# A nanobody against Sphingomonas thioredoxin

The starting design is a nanobody that sits on Sphingomonas thioredoxin, a small redox protein, mainly through its CDR loops.

Target sequence: MTDLRDDEDFAALLAAAGDVPVVIDFWAPWCVPCKTMTPLAEALAADFAESTHFVKVDIDAAPELAARFGVRGVPTFLRLENGSETARLTGLTTRTRLAALFEGDAA

Starting nanobody: EVQLLESGGGLVQPGGSLRLSCAASGRTSNIYRMAWFRQAPGKERELVSEIWSDGTTNYADSVKGRFTISRDNSKNTLYLQMNSLKPEDTAVYYCNAAVLLPGGAYAYWGQGTLVTVSS

A model of the two together, with the target as the first chain:
Amino acid sequence: MTDLRDDEDFAALLAAAGDVPVVIDFWAPWCVPCKTMTPLAEALAADFAESTHFVKVDIDAAPELAARFGVRGVPTFLRLENGSETARLTGLTTRTRLAALFEGDAA
Amino acid sequence: EVQLLESGGGLVQPGGSLRLSCAASGRTSNIYRMAWFRQAPGKERELVSEIWSDGTTNYADSVKGRFTISRDNSKNTLYLQMNSLKPEDTAVYYCNAAVLLPGGAYAYWGQGTLVTVSS
């Protein structure tokens, strides 16, 4: 959907989201596993659009955002609740585990 | 870990040529894509060219026909042949390698080499 570019975009997202959870897809154009996982994440984002915001970060375009969240490997999916990280998944994962991230059941 | 070291940058006149090199060391067997990026002062870093392990190459429109990317696997070295250089090509050029590991895909960067195209 929308790629965050910098800390200003991120701050605006948090202000707009309020109490709504945010899932972030950290990706890169050179990332082979992202070819599988990003379309799956986008489909899940559509399924949970009424309850969860979904955004993407290209780690080549926004290296400061990647560093802010300690993201080194891609794909990394990050769940934020009220600005705080509550869950994270890195690399290839199952549809069930990724869906749990959107639902808030990633335990 | 993968370490990347660029060389070959310098001052050249418009219309001239340079060949950049990037020596890769460390755990190089997992590299599946290498690339050159550049960043001019006040501008965003941009992809110049890339080469994949299957031999596929891509170029930014601004350099097509003038730049050629290649890789010598026996020396773990990436090259960028830059011909017909223009002042607009002035930038720091960065080598980049993408590595696939069990925990995901990772990028490694060199420290860059400066190319200045000026009379």
């Amino acid at each position: 959907m929308t790629d965050l570019r910098d800390d200003e975009d991120f701050a605006a997202l948090l202000a707009a989201a309020g109490d709504v959870p945010v899932v972030i897809d950290f990706w890169a154009p050179w990332c082979v596993p992202c070819k599988t996982m990003t379309p799956l994440a986008e489909a899940l984002a559509a399924d949970f659009a009424e309850s969860t915001h979904f955004v993407k970060v290209d780690i080549d375009a926004a290296p400061e955002l990647a560093a802010r969240f300690g993201v080194r490997g891609v794909p990394t999916f990050l769940r934020l609740e009220n600005g705080s990280e509550t869950a994270r998944l890195t690399g290839l994962t199952t549809r069930t585990r990724l869906a749990a991230l959107f639902e808030g059941d990633a335990a | 870990e993968v370490q990347l070291l660029e060389s070959g940058g310098g001052l050249v006149q418009p219309g001239g040529s340079l060949r950049l090199s990037c020596a890769a060391s460390g755990r190089t067997s997992n590299i599946y894509r290498m690339a050159w990026f550049r960043q001019a002062p006040g501008k965003e870093r941009e992809l110049v060219s890339e080469i994949w392990s299957d031999g596929t190459t891509n170029y930014a429109d601004s350099v097509k026909g003038r730049f050629t990317i290649s890789r010598d696997n026996s020396k773990n070295t990436l090259y960028l042949q830059m011909n017909s250089l223009k002042p607009e090509d002035t930038a720091v050029y960065y080598c980049n390698a993408a590595v696939l590991l069990p925990g995901g895909a990772y990028a490694y960067w060199g420290q860059g080499t400066l190319v200045t195209v000026s009379s």

Numbering runs sequentially along each chain, without an antibody scheme. The binder's Tyr32 and Arg33 (CDR1), Trp52 (CDR2), and Ala98, Ala105 and Ala107 (CDR3) gather around target Trp30. CDR3 also follows the target loop from Arg72 to Val74, while framework Arg45 hydrogen-bonds to the backbone of target Asp60.

All structures and outcomes here come from prediction, not measurement. Each variant is compared with the parent sequence, the best design up to that point.

## The binder loops around target Trp30, Pro33 and Arg72

Problem: Binder Ala98 rests against target Trp30. True or false: the A98S variant is predicted to bind less tightly than the parent sequence.

Solution: True, predicted binding is weaker. The variant cannot be placed reliably, but a polar hydroxyl may suit the neighbouring indole ring less well than a plain methyl does.

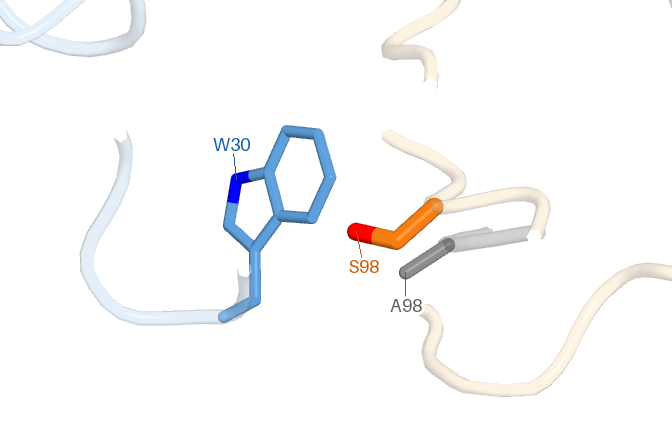
A98S beside target Trp30, with the old side chain in gray, the new one in orange and the target in blue. The close-ups each come from a single predicted structure, whose polar contacts are dashed; only those that persist from model to model count as bonds in the text.

Problem: Leu100 in CDR3 touches target Pro33. Is it true, as my colleague thinks, that L100F is predicted to bind more poorly?

Solution: Yes, far more poorly in the prediction. No dependable arrangement emerges; perhaps the rigid ring cannot fit where the branched leucine does.

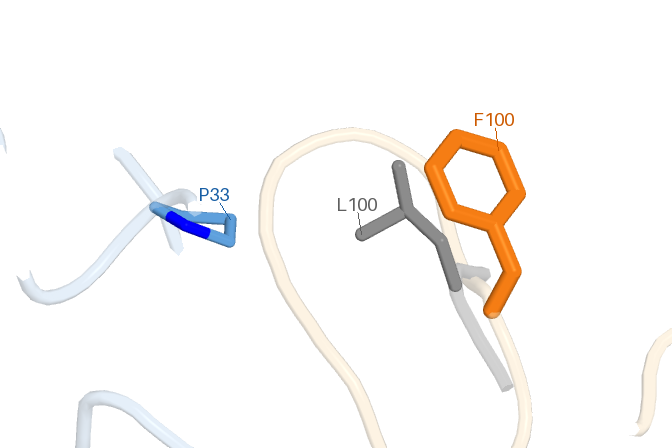
L100F beside target Pro33.

Problem: Consider Y106P, in CDR3, where tyrosine lies against target Arg72 and Gly73. Does it raise, lower or preserve predicted binding?

Solution: It lowers predicted binding sharply and leaves the docking uncertain. Proline removes the aromatic surface and restricts the backbone, and either could matter.

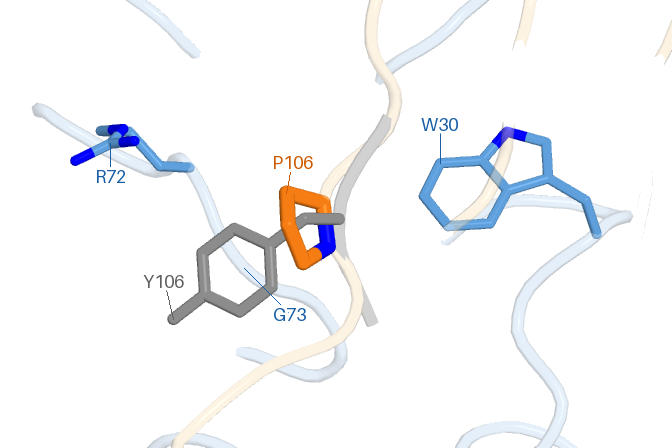
Y106P overlaid on the parent's pose, with target Trp30, Arg72 and Gly73.

Problem: If Y106T puts threonine in place of that tyrosine on target Arg72 and Gly73, does the modelled binder hold on any differently?

Solution: Yes, it is predicted to lose much of its hold, with no clear placement. Threonine lacks proline's constraint and still offers a hydroxyl, which suggests that the ring is what is missed.

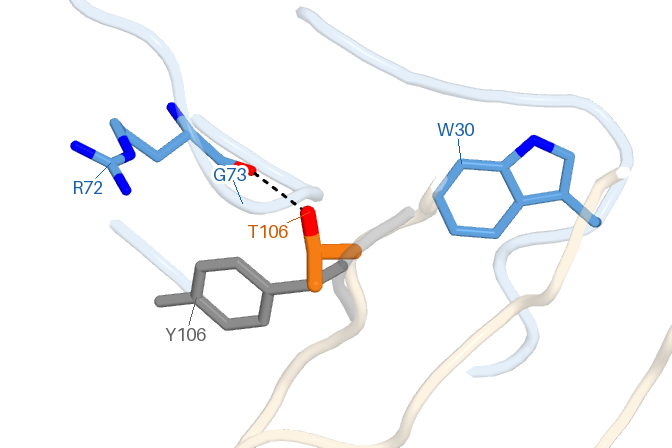
Y106T with target Trp30, Arg72 and Gly73.

Problem: Y106R trades the same ring on target Arg72 and Gly73 for a long, charged side chain. True or false: this weakens predicted binding.

Solution: True, computed binding becomes far weaker, and the new contacts are uncertain. Length apparently cannot substitute for the ring, and repulsion from target Arg72 may add to the cost.

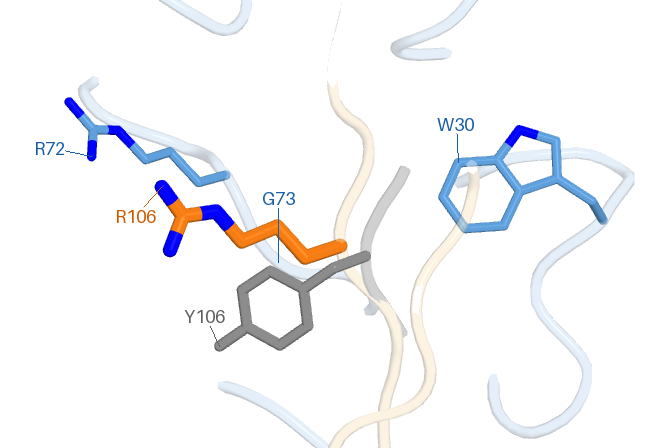
Y106R with target Trp30, Arg72 and Gly73.

Problem: Binder Arg33 leans on target Trp30. True or false: the R33K variant is expected to bind less tightly.

Solution: True, it is expected to bind far less tightly, and its position is unresolved. The charge is retained, so arginine's flat guanidinium group, which can lie against an indole, probably matters.

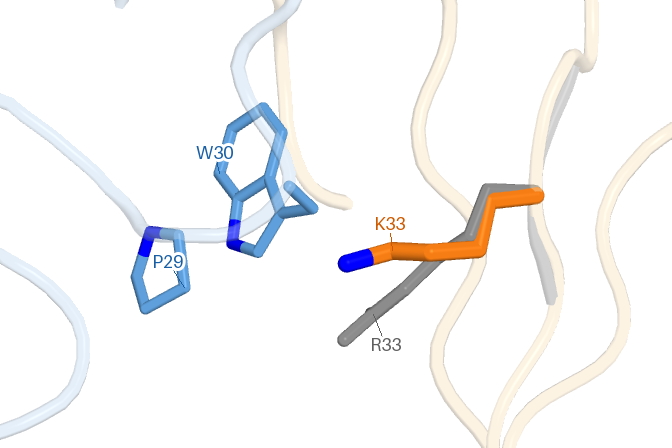
R33K overlaid on the parent's pose, with target Pro29 and Trp30.

## The edge near target Thr90 and Gly91

Problem: Gly103 in CDR3 only grazes target Thr90 and Gly91. My colleague expects G103D to bind more poorly. Does the prediction agree?

Solution: No, predicted binding is comparable, and the parent sequence stays. Aspartate brushes the same residues just as lightly, so it seems to have little to gain or disturb.

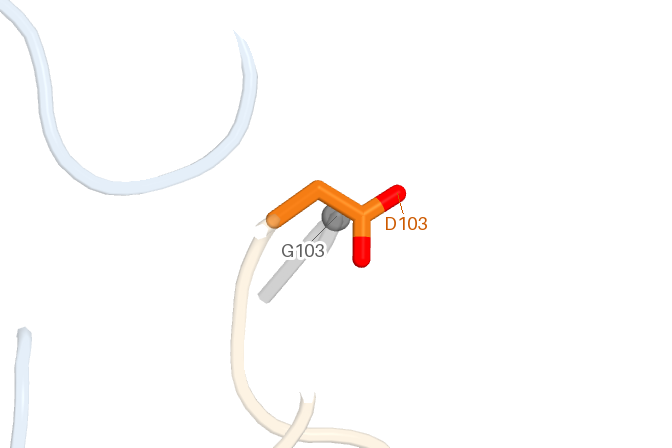
G103D, with no target residue near enough to be drawn.

## Target Trp30 and the neighbouring Ile59 patch

Problem: Consider Y32W. Binder Tyr32 contacts target Trp30 and Val32 and hydrogen-bonds to the Trp30 backbone. Does the replacement raise, lower or preserve predicted binding?

Solution: It lowers predicted binding, without a trustworthy structure to show why. The lost hydroxyl and the bulkier ring are both plausible causes.

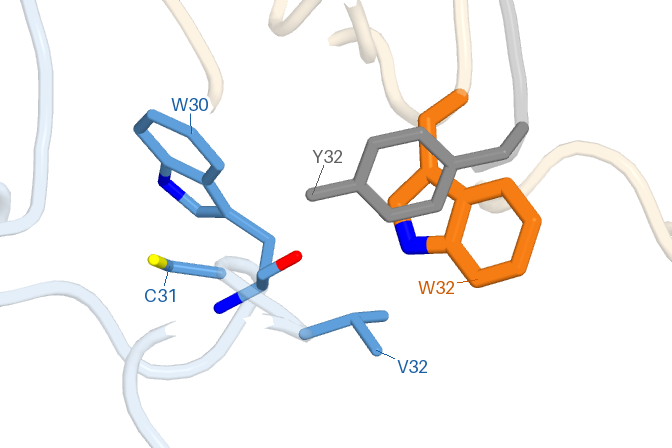
Y32W with target Trp30, Cys31 and Val32.

Problem: Binder Ala98 meets target Trp30, and binder Tyr106 meets target Arg72 and Gly73. If we swap in A98L/Y106G, does the predicted hold change?

Solution: Yes, the predicted hold is far weaker, and the binder has no settled position. Losing Tyr106 could be enough to explain this, so the effect of Leu98 remains unknown.

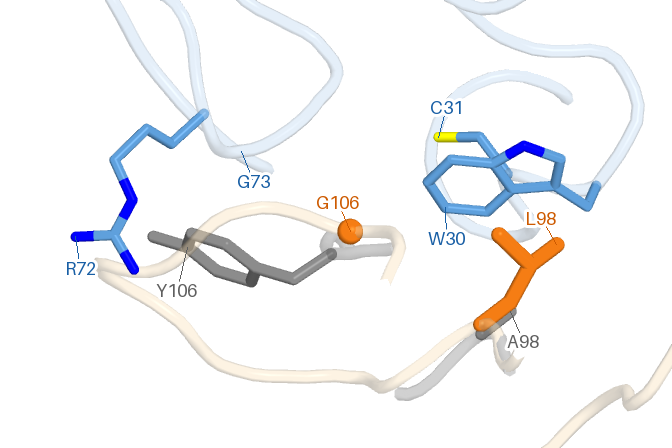
A98L/Y106G overlaid on the parent's pose, with target Trp30, Cys31, Arg72 and Gly73.

Problem: Binder Ala105 nestles against target Trp30 and Cys31 and shares a backbone hydrogen bond with target Val74. True or false: A105W weakens predicted binding.

Solution: True, it becomes a far weaker binder in the model, with no reliable contacts to inspect. Tryptophan may be hard to accommodate while the rest of the sequence is unchanged.

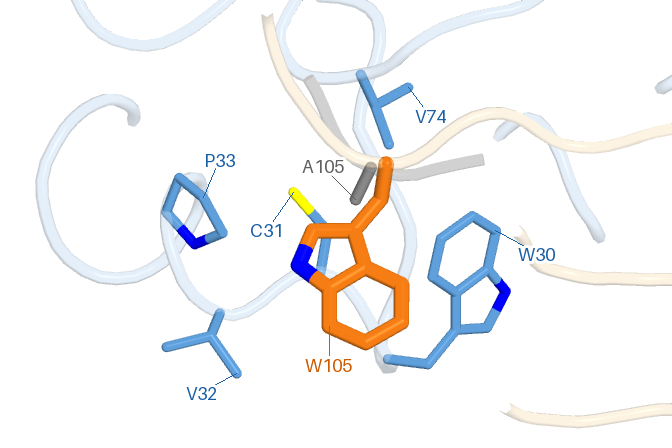
A105W with target Trp30, Cys31, Val32, Pro33 and Val74.

Problem: A105W/A107V replaces that same alanine along with binder Ala107, which also touches target Trp30. True or false: this variant is predicted to bind less tightly than the parent sequence.

Solution: True, though the predicted loss is smaller than for A105W alone. The binder shifts, and Trp105 keeps the alanine's contacts. Val107 touches target Trp30, Ile59 and Arg72 and forms a backbone hydrogen bond with Arg72. Binder Arg33 and Phe37 reach target Asp60, but binder Tyr32 loses its contacts and binder Glu44 nears the like-charged target Asp6. Valine seems to offset part of tryptophan's cost by providing a new anchor.

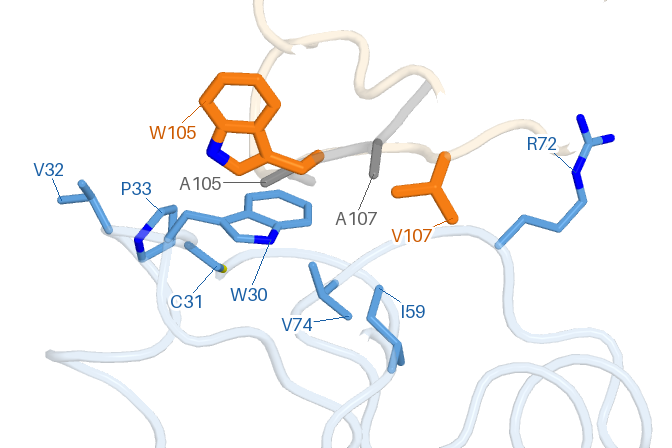
A105W/A107V with target residues including Trp30, Cys31, Ile59, Arg72 and Val74.

Problem: In the parent sequence, Ala107 touches only target Trp30. Is my colleague justified in expecting A107F to bind more poorly?

Solution: No, it is predicted to bind more strongly and becomes the parent sequence. The binder shifts, setting Phe107 against target Ile59, Val71, Arg72 and Gly73, with a backbone hydrogen bond to Arg72. Target Asp60 gains a salt bridge from binder Arg33 and contact with framework Phe37, while framework Arg45 meets target Pro63. Binder Tyr32, Leu100 and Ala105 let go of target Val32, Pro33 and Cys31, respectively. Covering a largely hydrophobic patch and pairing the charges probably outweigh those losses.

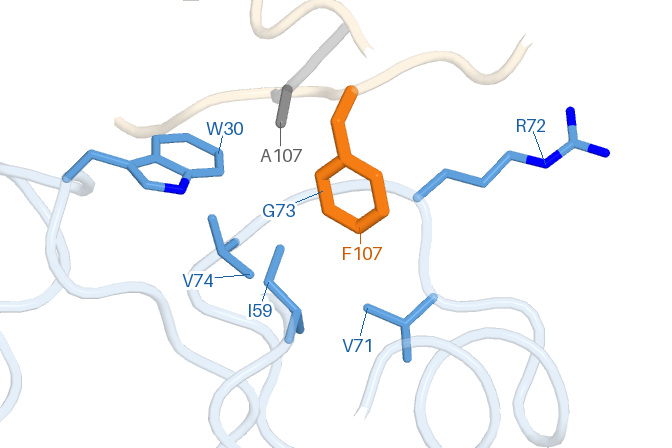
A107F with target Trp30, Ile59 and Val71 through Val74.

Problem: Consider R33M, now that binder Arg33 both touches target Trp30 and pairs with target Asp60. Does it raise, lower or preserve predicted binding?

Solution: It lowers predicted binding greatly, and no convincing complex forms. Methionine cannot make the salt bridge. Together with the earlier lysine result, this suggests that both arginine's shape and its charge are useful.

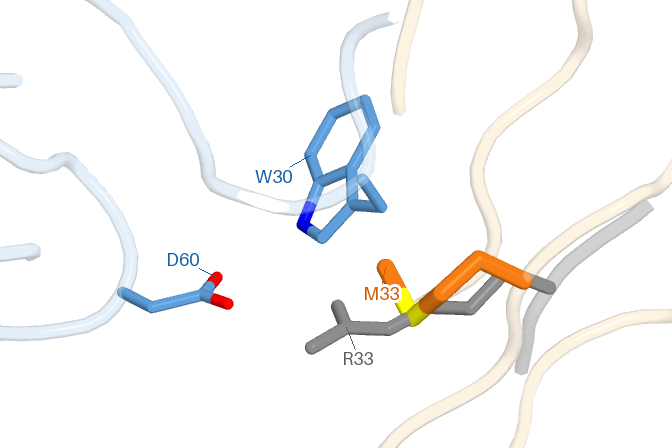
R33M with target Trp30 and Asp60.

## Along target Arg72 to Pro75 and Gly91 to Leu92

Problem: Binder Tyr106 still lies on target Arg72 and Gly73. If we swap in Y106K, does the modelled binder hold on differently?

Solution: Yes, its predicted grip falls steeply and its placement becomes doubtful. Like arginine, lysine removes the ring and brings positive charge near target Arg72, and it probably suffers for the same reasons.

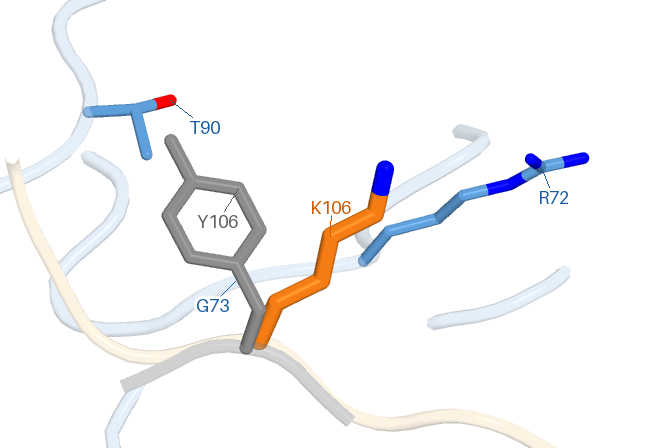
Y106K overlaid on the parent's pose, with target Arg72, Gly73 and Thr90.

Problem: Binder Gly103 now shares a backbone hydrogen bond with target Leu92. True or false: G103N makes the predicted binding weaker.

Solution: False, predicted binding becomes far stronger, and G103N is carried forward. Asn103 keeps the same bond, while binder Ala105 regains target Cys31 and framework Glu44 touches target Asp6. These modest changes do not explain so large a gain. The earlier aspartate was tried before the binder shifted, so the two are not directly comparable.

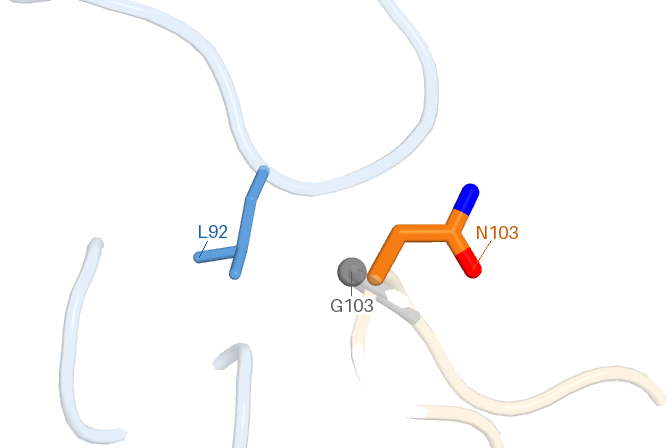
G103N beside target Leu92.

Problem: Gly104 in CDR3 scarcely reaches target Pro33, Val74 and Pro75. True or false: the G104I variant is predicted to bind less tightly than the parent sequence.

Solution: False, it binds more tightly in the prediction and becomes the parent sequence. Ile104 sits against target Gly73 and Gly91. Binder Asn103 gains packing with target Leu92, although binder Tyr106 leaves Gly73. Glycines leave the target's backbone exposed, and a branched nonpolar side chain plausibly covers it well.

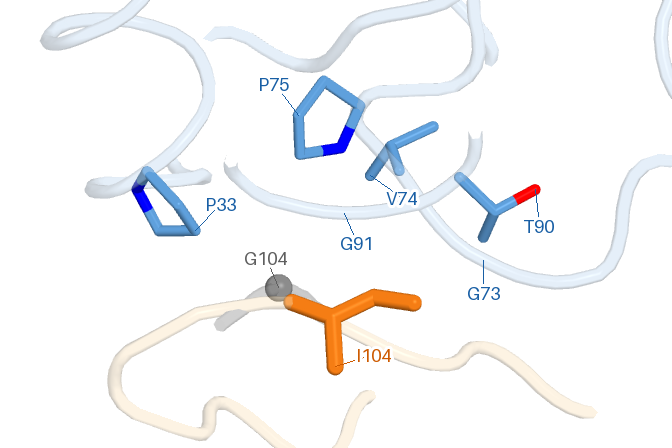
G104I with target Pro33, Gly73, Val74, Pro75, Thr90 and Gly91.

Problem: Binder Phe107 covers target Ile59, Val71, Arg72 and Gly73. My colleague expects F107H to bind more poorly. What is your opinion?

Solution: The prediction sides with your colleague, so phenylalanine stays. His107 keeps the backbone bond to target Arg72, touches target Trp30, Ile59 and Asp60, and hydrogen-bonds to Asp60. Binder Tyr106 regains target Gly73. However, histidine gives up the packing against target Val71, Arg72 and Gly73, and its new polar bond apparently does not repay that loss.

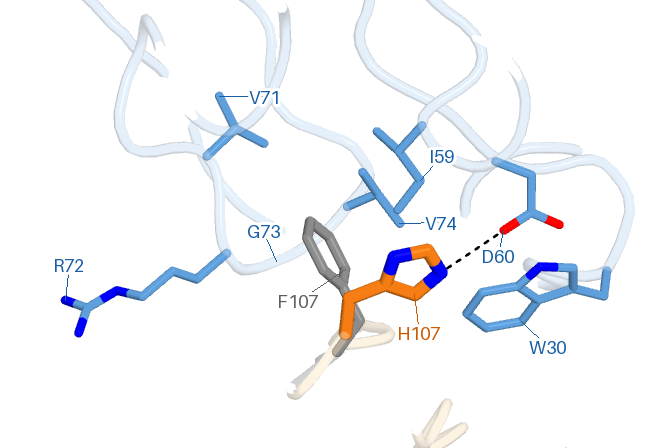
F107H with target Trp30, Ile59, Asp60 and Val71 through Val74.

Problem: Trp52 in CDR2 touches target Trp30, and binder Ile104 touches target Gly73 and Gly91. If we swap in W52Y/I104V, does the predicted hold change?

Solution: Yes, the binder is predicted to hold on better, and both replacements are kept. Tyr52 still meets target Trp30, Val104 retains target Gly91, and binder Tyr106 returns to target Gly73. The smaller side chains may let their neighbours settle closer, but neither is tested alone, so neither can take the credit.

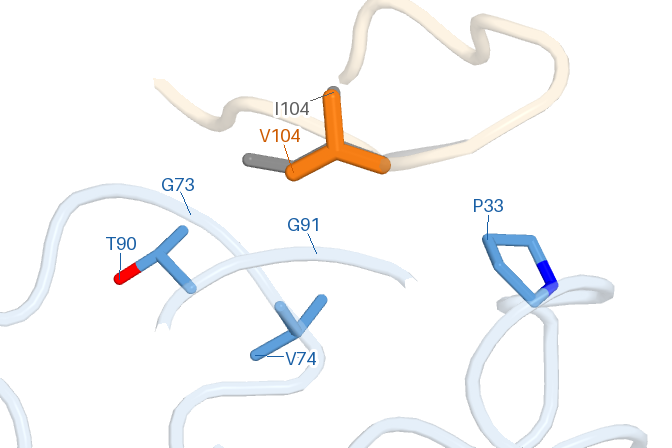
I104V with target Pro33, Gly73, Val74, Thr90 and Gly91.

## The whole interface

The best design overall carries W52Y/G103N/G104V/A107F. It is predicted to bind far better than the starting design, and its interface is modelled with confidence.

Final nanobody: EVQLLESGGGLVQPGGSLRLSCAASGRTSNIYRMAWFRQAPGKERELVSEIYSDGTTNYADSVKGRFTISRDNSKNTLYLQMNSLKPEDTAVYYCNAAVLLPNVAYFYWGQGTLVTVSS

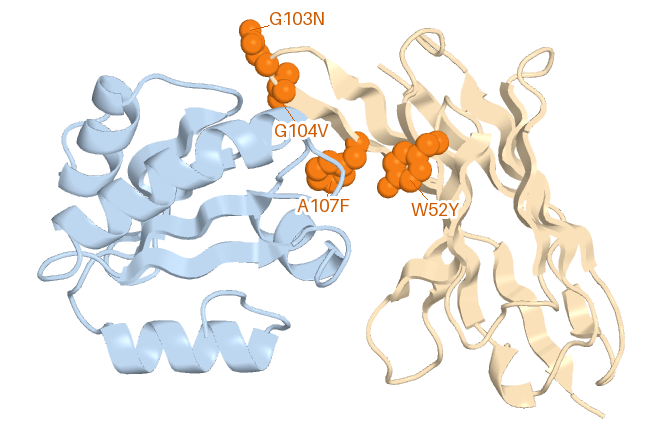
The final complex, with the target in pale blue, the binder in pale orange and side chains that differ from the start as orange spheres.

The predictions favor a CDR3 that pairs backbone to backbone with the target, joining binder positions 103, 105 and 107 to target Leu92, Val74 and Arg72. Along this stretch they favor asparagine at 103, a branched nonpolar residue at 104, a small alanine at 105 and tyrosine at 106. At 107 they favor a hydrophobic ring that reaches target Ile59 and Val71.

Around target Trp30, the favored binder keeps Ala98, an aromatic residue at 52, and Arg33, which also pairs with target Asp60. Nearby, its Leu100 rests on target Pro33. The framework extends the modelled interface, with Phe37 on target Asp60, Arg45 and Trp109 on target Pro63, and Gln39 and Arg45 bonding to target Glu64.

The predictions argue against removing the binder's Tyr106 ring, replacing Arg33 even with lysine, adding aromatic bulk at 32, 100 or 105, putting serine at 98, or trading the nonpolar packing at 107 for a hydrogen bond.